The target was Mce-associated membrane protein from Actinomycetes, possibly a single domain of it.

Target sequence: MLGACAVVLSGLAAWFAQQAHQVRAAAGTNIALTDNAATSEANGQVVTAVNTLFSYNYNDLDKTQQAARSLLTGKAVCQYDQLFAVVRQHAPQQRLVVTVTVTNSGVQMLTGNRARVLVFATQSDTSTATKQTSTAGAMFAVNAVRQDGSWKVENIDTFNGEARTSSCG

Starting minibinder sequence: SDSLRELISSTFFFQFGPDVQKLINKFFELFANADDEDLEEIEKEAREILRELIRERGMDPEDAKEFVKEFIELLKIRRRQR

Modelled complex:
Amino acid sequence: MLGACAVVLSGLAAWFAQQAHQVRAAAGTNIALTDNAATSEANGQVVTAVNTLFSYNYNDLDKTQQAARSLLTGKAVCQYDQLFAVVRQHAPQQRLVVTVTVTNSGVQMLTGNRARVLVFATQSDTSTATKQTSTAGAMFAVNAVRQDGSWKVENIDTFNGEARTSSCG
Amino acid sequence: SDSLRELISSTFFFQFGPDVQKLINKFFELFANADDEDLEEIEKEAREILRELIRERGMDPEDAKEFVKEFIELLKIRRRQR
């Protein structure tokens, strides 16, 4: 374990030089470094979308799902529908109220009409049947696209290789 | 915690416990106040986050490297905007 960690970390400096070169050579300019207004808009709208998409009350799951329709596009529609099918099947039985609050985020890439936002959140799950509350930290990346004057979530990346092969394709 | 709630939550989120959360929060705090001398501490904290992701969550090392890479790229962007 410790030897594997040391090898990975030792390679990071070389990988940073290589990755910086690859980022600069990528198609389109990453304006996250130079356009603070566009970066703040993308970040804020993604944060609002995440808080909305992943917070729900078992009493009114339709409210959350209806709000999601205007926030999702692309692969994320299928990803979210798979999640929400599980939520609909199980949340009423446990009387779950789930609140997701983004605690830190940042735009890693902003090129043209696309952004990648790294998100850190706290998820609080309360069962109103048992009065038990549990909390956990969560992390994921959001790929977003600007459509019709607003940013929509087009993909959610949880940094799990098996999730990358999901049927949402 | 309820295993069913954990299943629903973990399907689409990589969840982490208080040790990794503490490291991430410290990392963001150091980034907000970093100067050139603090870069070595930032790299140290990034290595600790990577180590804990592999140990605590059994994260595949390649997935953990991708996360740490993107995390450090975000910090570089924020530092240049200071």
């Amino acid at each position: 374990m410790l030897g594997a960690c040391a090898v990975v970390l030792s390679g990071l400096a070389a990988w940073f030089a290589q990755q910086a070169h690859q980022v600069r050579a990528a198609a389109g300019t990453n304006i996250a470094l130079t356009d603070n207004a566009a970066t703040s808009e993308a970040n804020g709208q993604v944060v609002t979308a995440v808080n909305t998409l992943f917070s729900y009350n078992y009493n009114d799951l339709d409210k959350t799902q209806q709000a999601a329709r205007s926030l999702l596009t692309g692969k994320a529609v299928c990803q979210y529908d798979q999640l929400f099918a599980v939520v609909r099947q199980h949340a009423p039985q446990q009387r779950l109220v789930v609140t997701v609050t983004v605690t830190n985020s940042g735009v890693q890439m902003l090129t043209g009409n696309r952004a990648r936002v790294l998100v850190f959140a706290t998820q609080s799950d309360t069962s109103t049947a048992t009065k038990q509350t549990s909390t956990a930290g969560a992390m994921f990346a959001v790929n977003a696209v600007r459509q019709d004057g607003s940013w929509k979530v087009e993909n959610i990346d949880t940094f799990n290789g098996e999730a990358r092969t999901s049927s949402c394709g | 915690s309820d295993s069913l709630r954990e299943l629903i939550s973990s399907t689409f989120f990589f969840q982490f416990g208080p040790d990794v959360q503490k490291l991430i929060n410290k990392f963001f705090e150091l980034f907000a106040n970093a100067d050139d001398e603090d870069l070595e501490e930032i790299e140290k904290e990034a290595r600790e986050i990577l180590r804990e992701l592999i140990r605590e969550r059994g994260m595949d090392p390649e997935d953990a490297k991708e996360f740490v890479k993107e995390f450090i790229e975000l910090l570089k962007i924020r530092r240049r905007q200071r």

All structures and outcomes described here came from computational prediction, and none was measured in the lab.

The first variant changed the binder's Q to T at position 15 and I to V at position 77. Q15, in the loop after helix 1, had rested against target A136, and I77, in helix 4, against target L33 and Q108. The pair was predicted to be neutral. T15 only grazed target Q123 and A136 to A138, while V77 kept both of its predecessor's partners, suggesting that the methyl group it lacked mattered little. The starting design remained the parent sequence.

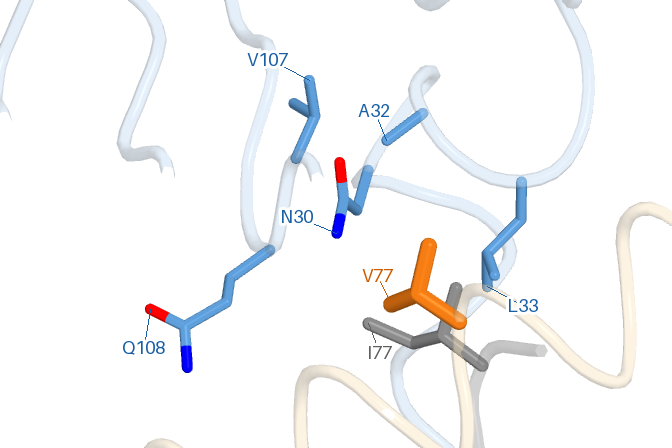
I to V at position 77 near target L33, V107 and Q108, with the old side chain in gray, the new one in orange and target residues in blue. The close-ups each come from a single predicted structure, whose polar contacts are dashed; the discussion ignores those that don't recur across predictions.

The next substitution was S to E at position 3, in helix 1, where the serine had made no consistent contact with the target. The modelled interaction got much stronger. E3 did not engage the target either, but the binder settled into a shifted position and its Q21 gained a contact with target G137. Glutamate is often favorable near the start of a helix, though the contacts did not explain so large a gain. This variant became the parent sequence.

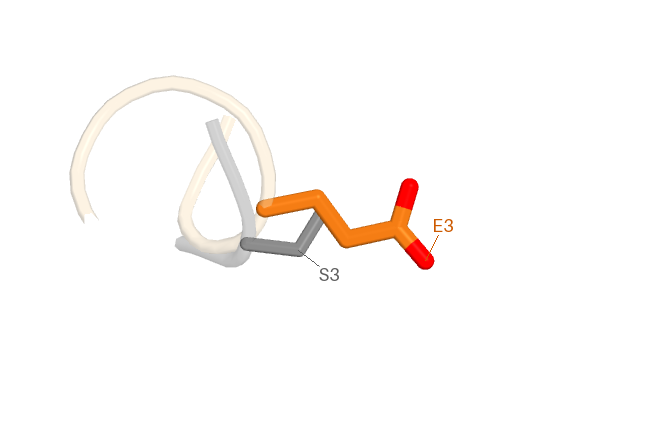
S to E at position 3, with no target residue close enough to be drawn.

F to S at position 28 altered a helix 2 residue that had lain against target N104 and F120. This was expected to reduce affinity. S28 had no regular partner and the binder moved: its I77 reached target V107, but its Q21 left target G137 and its D63 left target F159. A small polar side chain probably could not replace an aromatic ring on this partly hydrophobic strand surface. The parent sequence was retained.

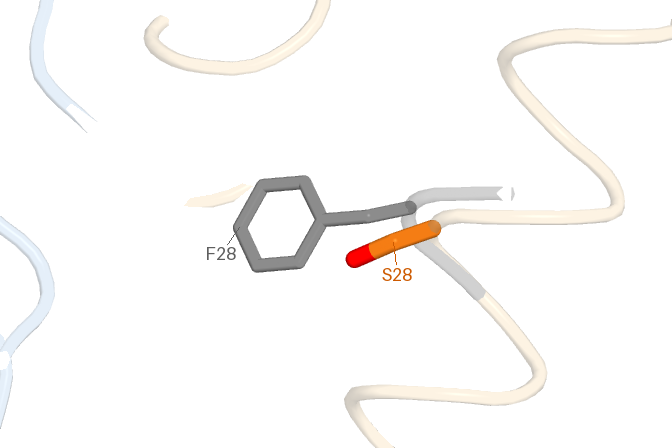
F to S at position 28, with the old binder overlaid on the new pose and no target residue near enough to show.

Another variant combined F to M at position 13 with F to Y at position 67. The binder's loop residue F13 had nestled against target F54, A138 and F140, and its F67, in helix 4, against target M139 and F159. Together the substitutions were predicted to be beneficial. Y67 kept both contacts and added a hydrogen bond to the backbone of target M139, whereas M13 only brushed target N160. The binder shifted, losing a hydrogen bond from its Q15 to target Q123 and a contact from its F16 to target A138. The tyrosine's new bond was a plausible source of the gain, but neither substitution was tested alone. Both were carried forward.

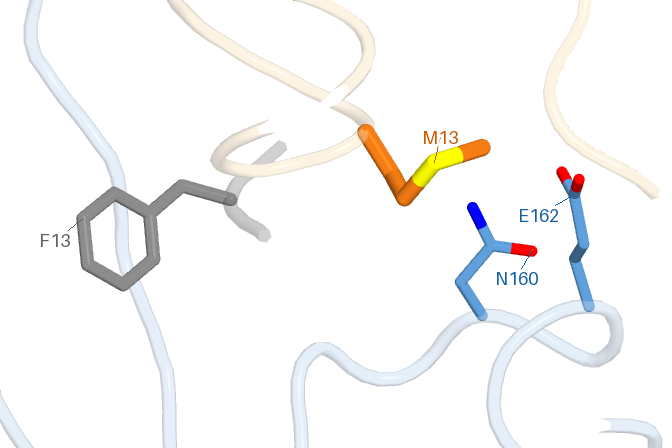
F to M at position 13 near target N160 and E162, with the old binder overlaid on the new pose.

In helix 2, where the binder's Q21 had sat against target A136 and G137, a variant changed Q to V at position 21. The substitution was expected to enhance affinity. V21 stayed on A136 and picked up target F120, although the binder's F16 lost its own contact with that ring. A compact nonpolar side chain likely suited this alanine and phenylalanine patch better than a polar amide did. V21 joined the parent sequence.

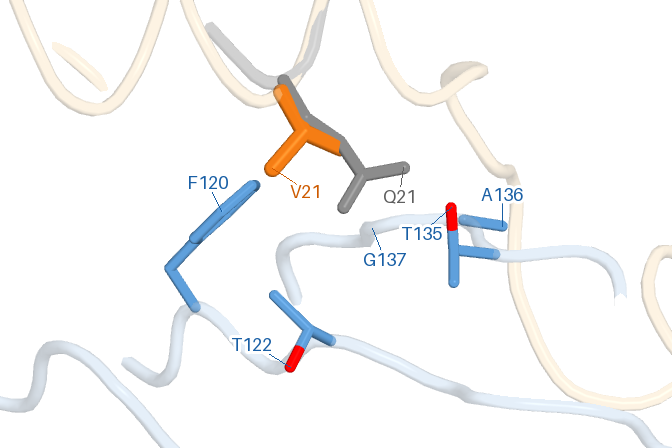
Q to V at position 21, beside target F120, T122, A136 and G137.

The following variant carried D to E at position 2, S to K at position 10, F to V at position 14 and Q to M at position 15. In the binder's helix 1, D2 and S10 had lacked lasting target contacts. In its loop, F14 had skimmed target G137 and A138, and Q15 had leaned on target A136. The modelled interaction got stronger. K10 formed a backbone-to-backbone hydrogen bond with target R164, E2 stayed free, and V14 and M15 made only light contacts around target G137 and A138. The binder's S1 gained hydrogen bonds to target Q94, D125 and S134, while its E66 lost a salt bridge to target R164. Better anchoring of the binder's N-terminal end may have helped, but no single substitution could be credited. All four entered the parent sequence.

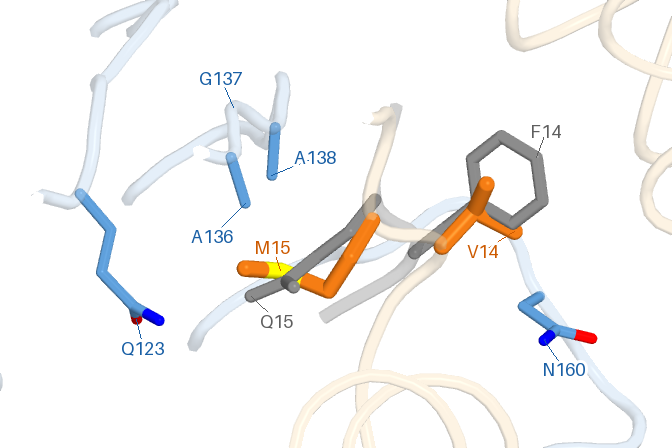
F to V at position 14 and Q to M at position 15 near target Q123, A136 to A138 and N160, with the old binder overlaid on the new pose.

D to L at position 63 replaced a helix 4 aspartate that had touched target F159 and N160 and hydrogen-bonded to the backbone of target G161. It was predicted to be harmful. L63 kept only the N160 contact. The binder's R5 gained polar contacts with target D125 and S134, but its S1, L7 and K10 lost links to target S134, H90 and R164, respectively. Leucine is similar to aspartate in shape but cannot accept a hydrogen bond, which probably made it a poorer match for this target loop. D63 was kept.

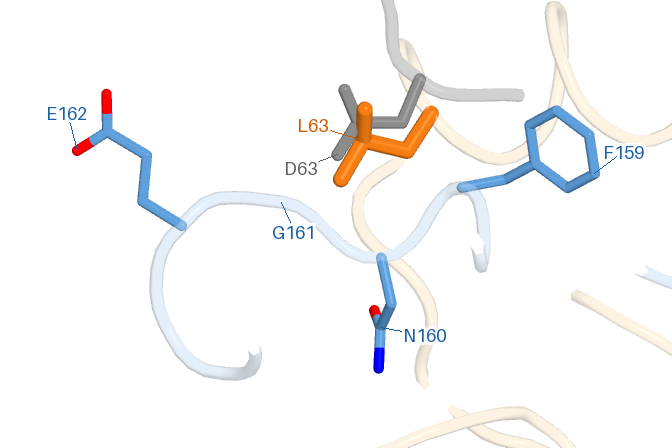
D to L at position 63, next to target F159, N160, G161 and E162.

One variant brought together F to Y at position 28, E to K at position 52, E to I at position 70 and F to V at position 71. The binder's F28 had contacted target N104 and F120, and its E52, in helix 3, had no regular partner. In helix 4, E70 had hydrogen-bonded to target Q108 and touched target F159, and F71 had rested on target M139. The set was expected to reduce affinity sharply. Y28 made only glancing contact with N104, K52 stayed free, I70 met target L118, M139 and F159, and V71 remained on M139. The binder moved, and its K10 and T11 lost backbone pairing with target R164 and T165. Losing the F120 contact at position 28, as with serine earlier, may have contributed, but the effects could not be separated. The parent sequence was unchanged.

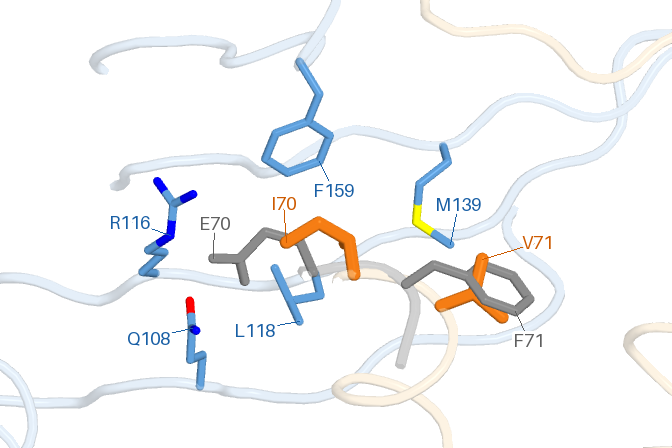
E to I at position 70 and F to V at position 71, with target Q108, L118, M139 and F159.

In helix 3, a variant changed D to W at position 38 and I to L at position 42, where neither original residue had consistently touched the target. The modelled interaction became much weaker. W38 found no partner, and L42 just grazed the target's F16. The binder was displaced, with its E3, L4 and R5 gaining contacts at target Q94, L96 and A136 while its K10 and T11 lost their hold on target R164. An effect on the binder's own fold was possible, but the contacts at the substituted positions did not explain the result. Neither substitution was adopted.

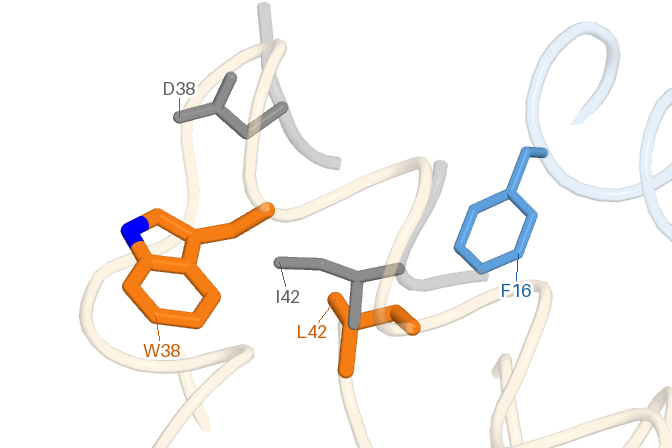
D to W at position 38 and I to L at position 42, with target F16 drawn and the old binder overlaid on the new pose.

T to D at position 11 changed a helix 1 residue that had touched target V86 and hydrogen-bonded through its backbone to target R164 and T165. The prediction was that this was harmless. D11 kept the backbone bond to R164 and added a salt bridge to it, but gave up V86 and T165. The binder's F12 traded target F54 and I156 for Q82 and V86. The new charge pair seemed roughly to offset the losses, and the parent sequence kept T11.

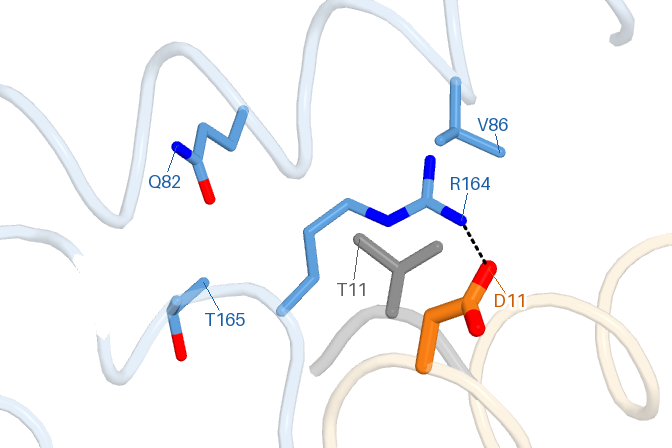
T to D at position 11, near target Q82, V86, R164 and T165.

Position 70, whose glutamate had bonded to target Q108 and touched target F159, was revisited with the single substitution E to T. The modelled interaction was essentially unchanged. T70 lay against target L118, M139 and F159, and the binder's E73 took over the hydrogen bond to Q108, which may have compensated. This suggested that losing E70 was not by itself behind the earlier drop with I70. The substitution was not carried forward.

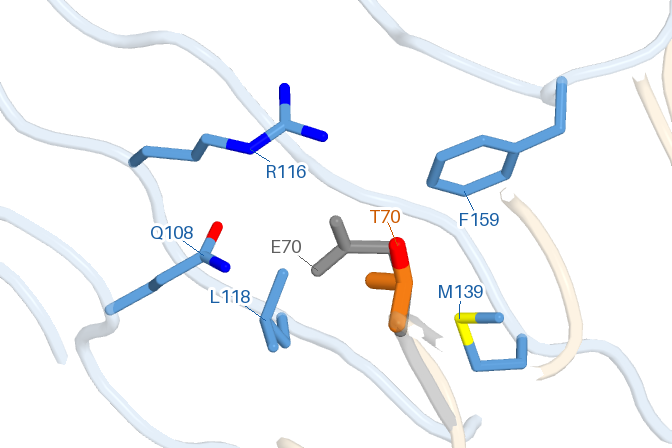
E to T at position 70, among target Q108, R116, L118, M139 and F159.

A to V at position 34 fell in a binder loop, at a residue with no persistent target contact. It was expected neither to help nor to hurt. V34 also stayed clear of the target, a likely reason for the tolerance. Elsewhere, the binder's E66 regained its salt bridge to target R164, while its K10 and T11 lost their backbone bonds to that residue. The K10 bond had now vanished in several neutral variants, so its loss alone was a poor explanation for any decline. The parent sequence stayed the same.

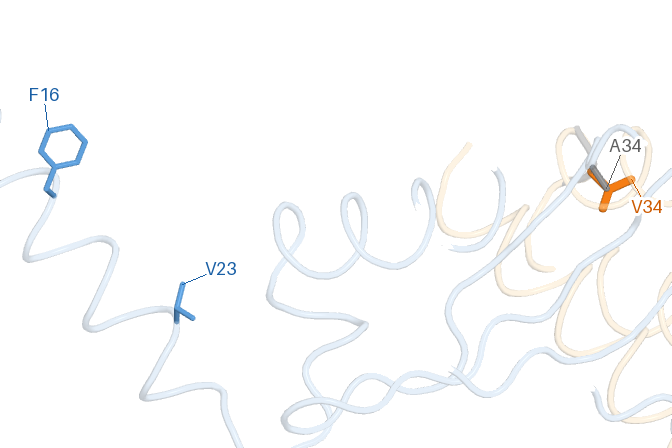
A to V at position 34, with target F16 and V23.

Next came E to L at position 52, where the helix 3 glutamate had no regular target partner. This was predicted to be deleterious. L52 had none either, yet the binder's S1 lost its backbone bonds to target D125 and S134, and its K10 lost the one to target R164. Removing a charge may have affected the binder itself, although the contacts gave no direct reason. E52 was retained.

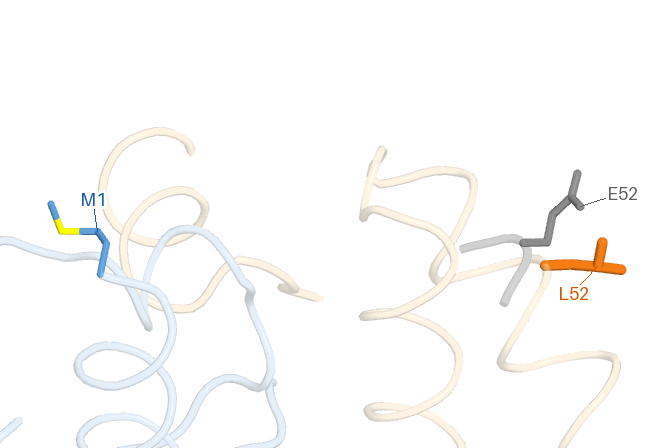
E to L at position 52, shown with target M1.

L to Y at position 74 altered a helix 4 residue that had sat against target S105 and L118. The substitution was expected to hurt considerably. Y74 kept both partners, reached target N104 and hydrogen-bonded to the backbone of S105. The binder's F16 also gained contacts with target G137 and A138, but its K10 and T11 lost links to target R164, T165 and V86. The larger ring may have disturbed the seating of helix 4 on the target's strands, at a cost the new hydrogen bond did not repay. The parent sequence kept L74.

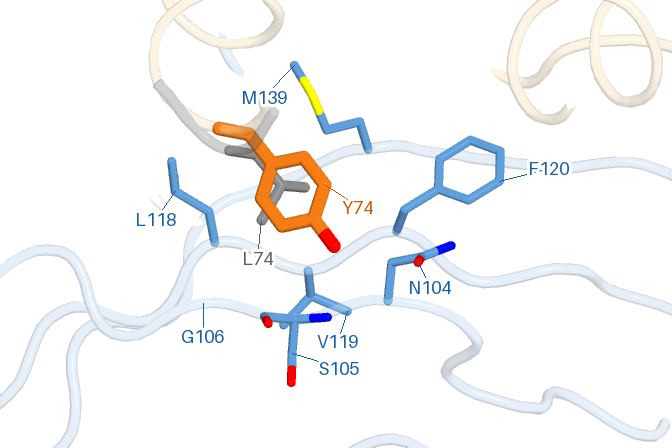
L to Y at position 74, with target N104 to G106, L118 to F120 and M139.

A further variant combined I to P at position 8, G to M at position 17, V to I at position 21 and D to P at position 38. The binder's I8, in helix 1, had contacted target L83, and its loop residue G17 had skimmed target T135. Its V21 had rested on target F120 and A136, and its D38 had no regular partner. The combination was predicted to be strongly deleterious. The binder adopted a different orientation, with P8 only brushing target L83 and V86, I21 keeping just A136, and M17 and P38 unengaged. Proline can disrupt a helix and replacing glycine can strain a loop, but none of these effects was isolated. The variant was set aside.

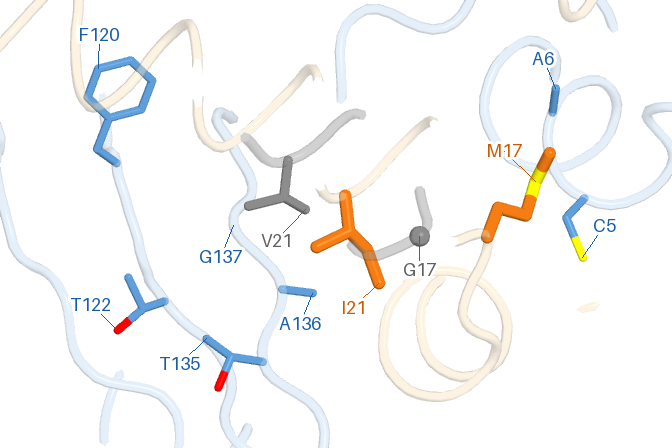
V to I at position 21 and G to M at position 17, with target F120, T122 and T135 to G137.

The best design overall was the parent sequence carrying E2, E3, K10, M13, V14, M15, V21 and Y67. Its interface was predicted with confidence, and its modelled interaction was much stronger than that of the starting design.

Final sequence: SEELRELISKTFMVMFGPDVVKLINKFFELFANADDEDLEEIEKEAREILRELIRERGMDPEDAKEYVKEFIELLKIRRRQR

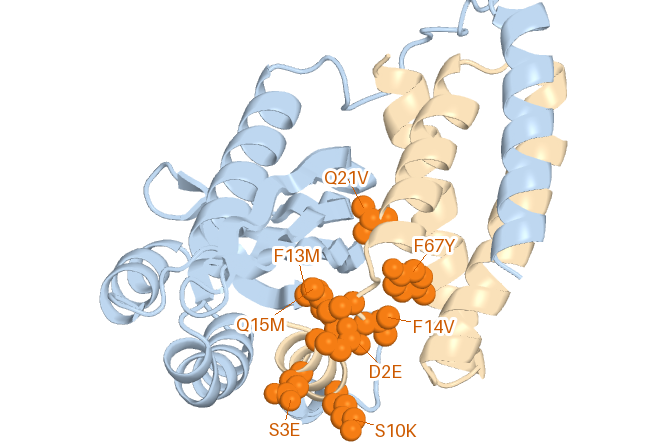
The final complex, with the target in pale blue, the binder in pale orange and side chains that differ from the start as orange spheres.

The predictions favored a binder that covered the target's strands with well-fitted nonpolar side chains. Target F120 was met by the binder's V21, I24 and F28, with valine preferred to glutamine at position 21 and phenylalanine to serine at position 28. Along helix 4, the binder's Y67 and F71 covered target M139, and its L74 lay on target S105 and L118, where leucine was strongly preferred to tyrosine. On the other side of the interface, the binder's L4, L7 and I8 lined target H90, V86 and L83, its F12 sat among target F54, L83 and I156, and its M13 rested on target A138 and F140. Most of that group was never varied alone.

At the target's loop, the predictions favored a hydrogen bond acceptor at binder position 63, facing the backbone of target G161. Binder positions 11 and 70 were more permissive, tolerating aspartate and threonine, respectively. Glutamate was preferred at positions 3 and 52 despite making no regular target contact. The substitutions to avoid were a small polar residue at position 28, a bulky ring at position 74 and leucine at position 52 or 63. Helical prolines and the changes at positions 38 and 42 also called for caution, though they were only tried in combinations.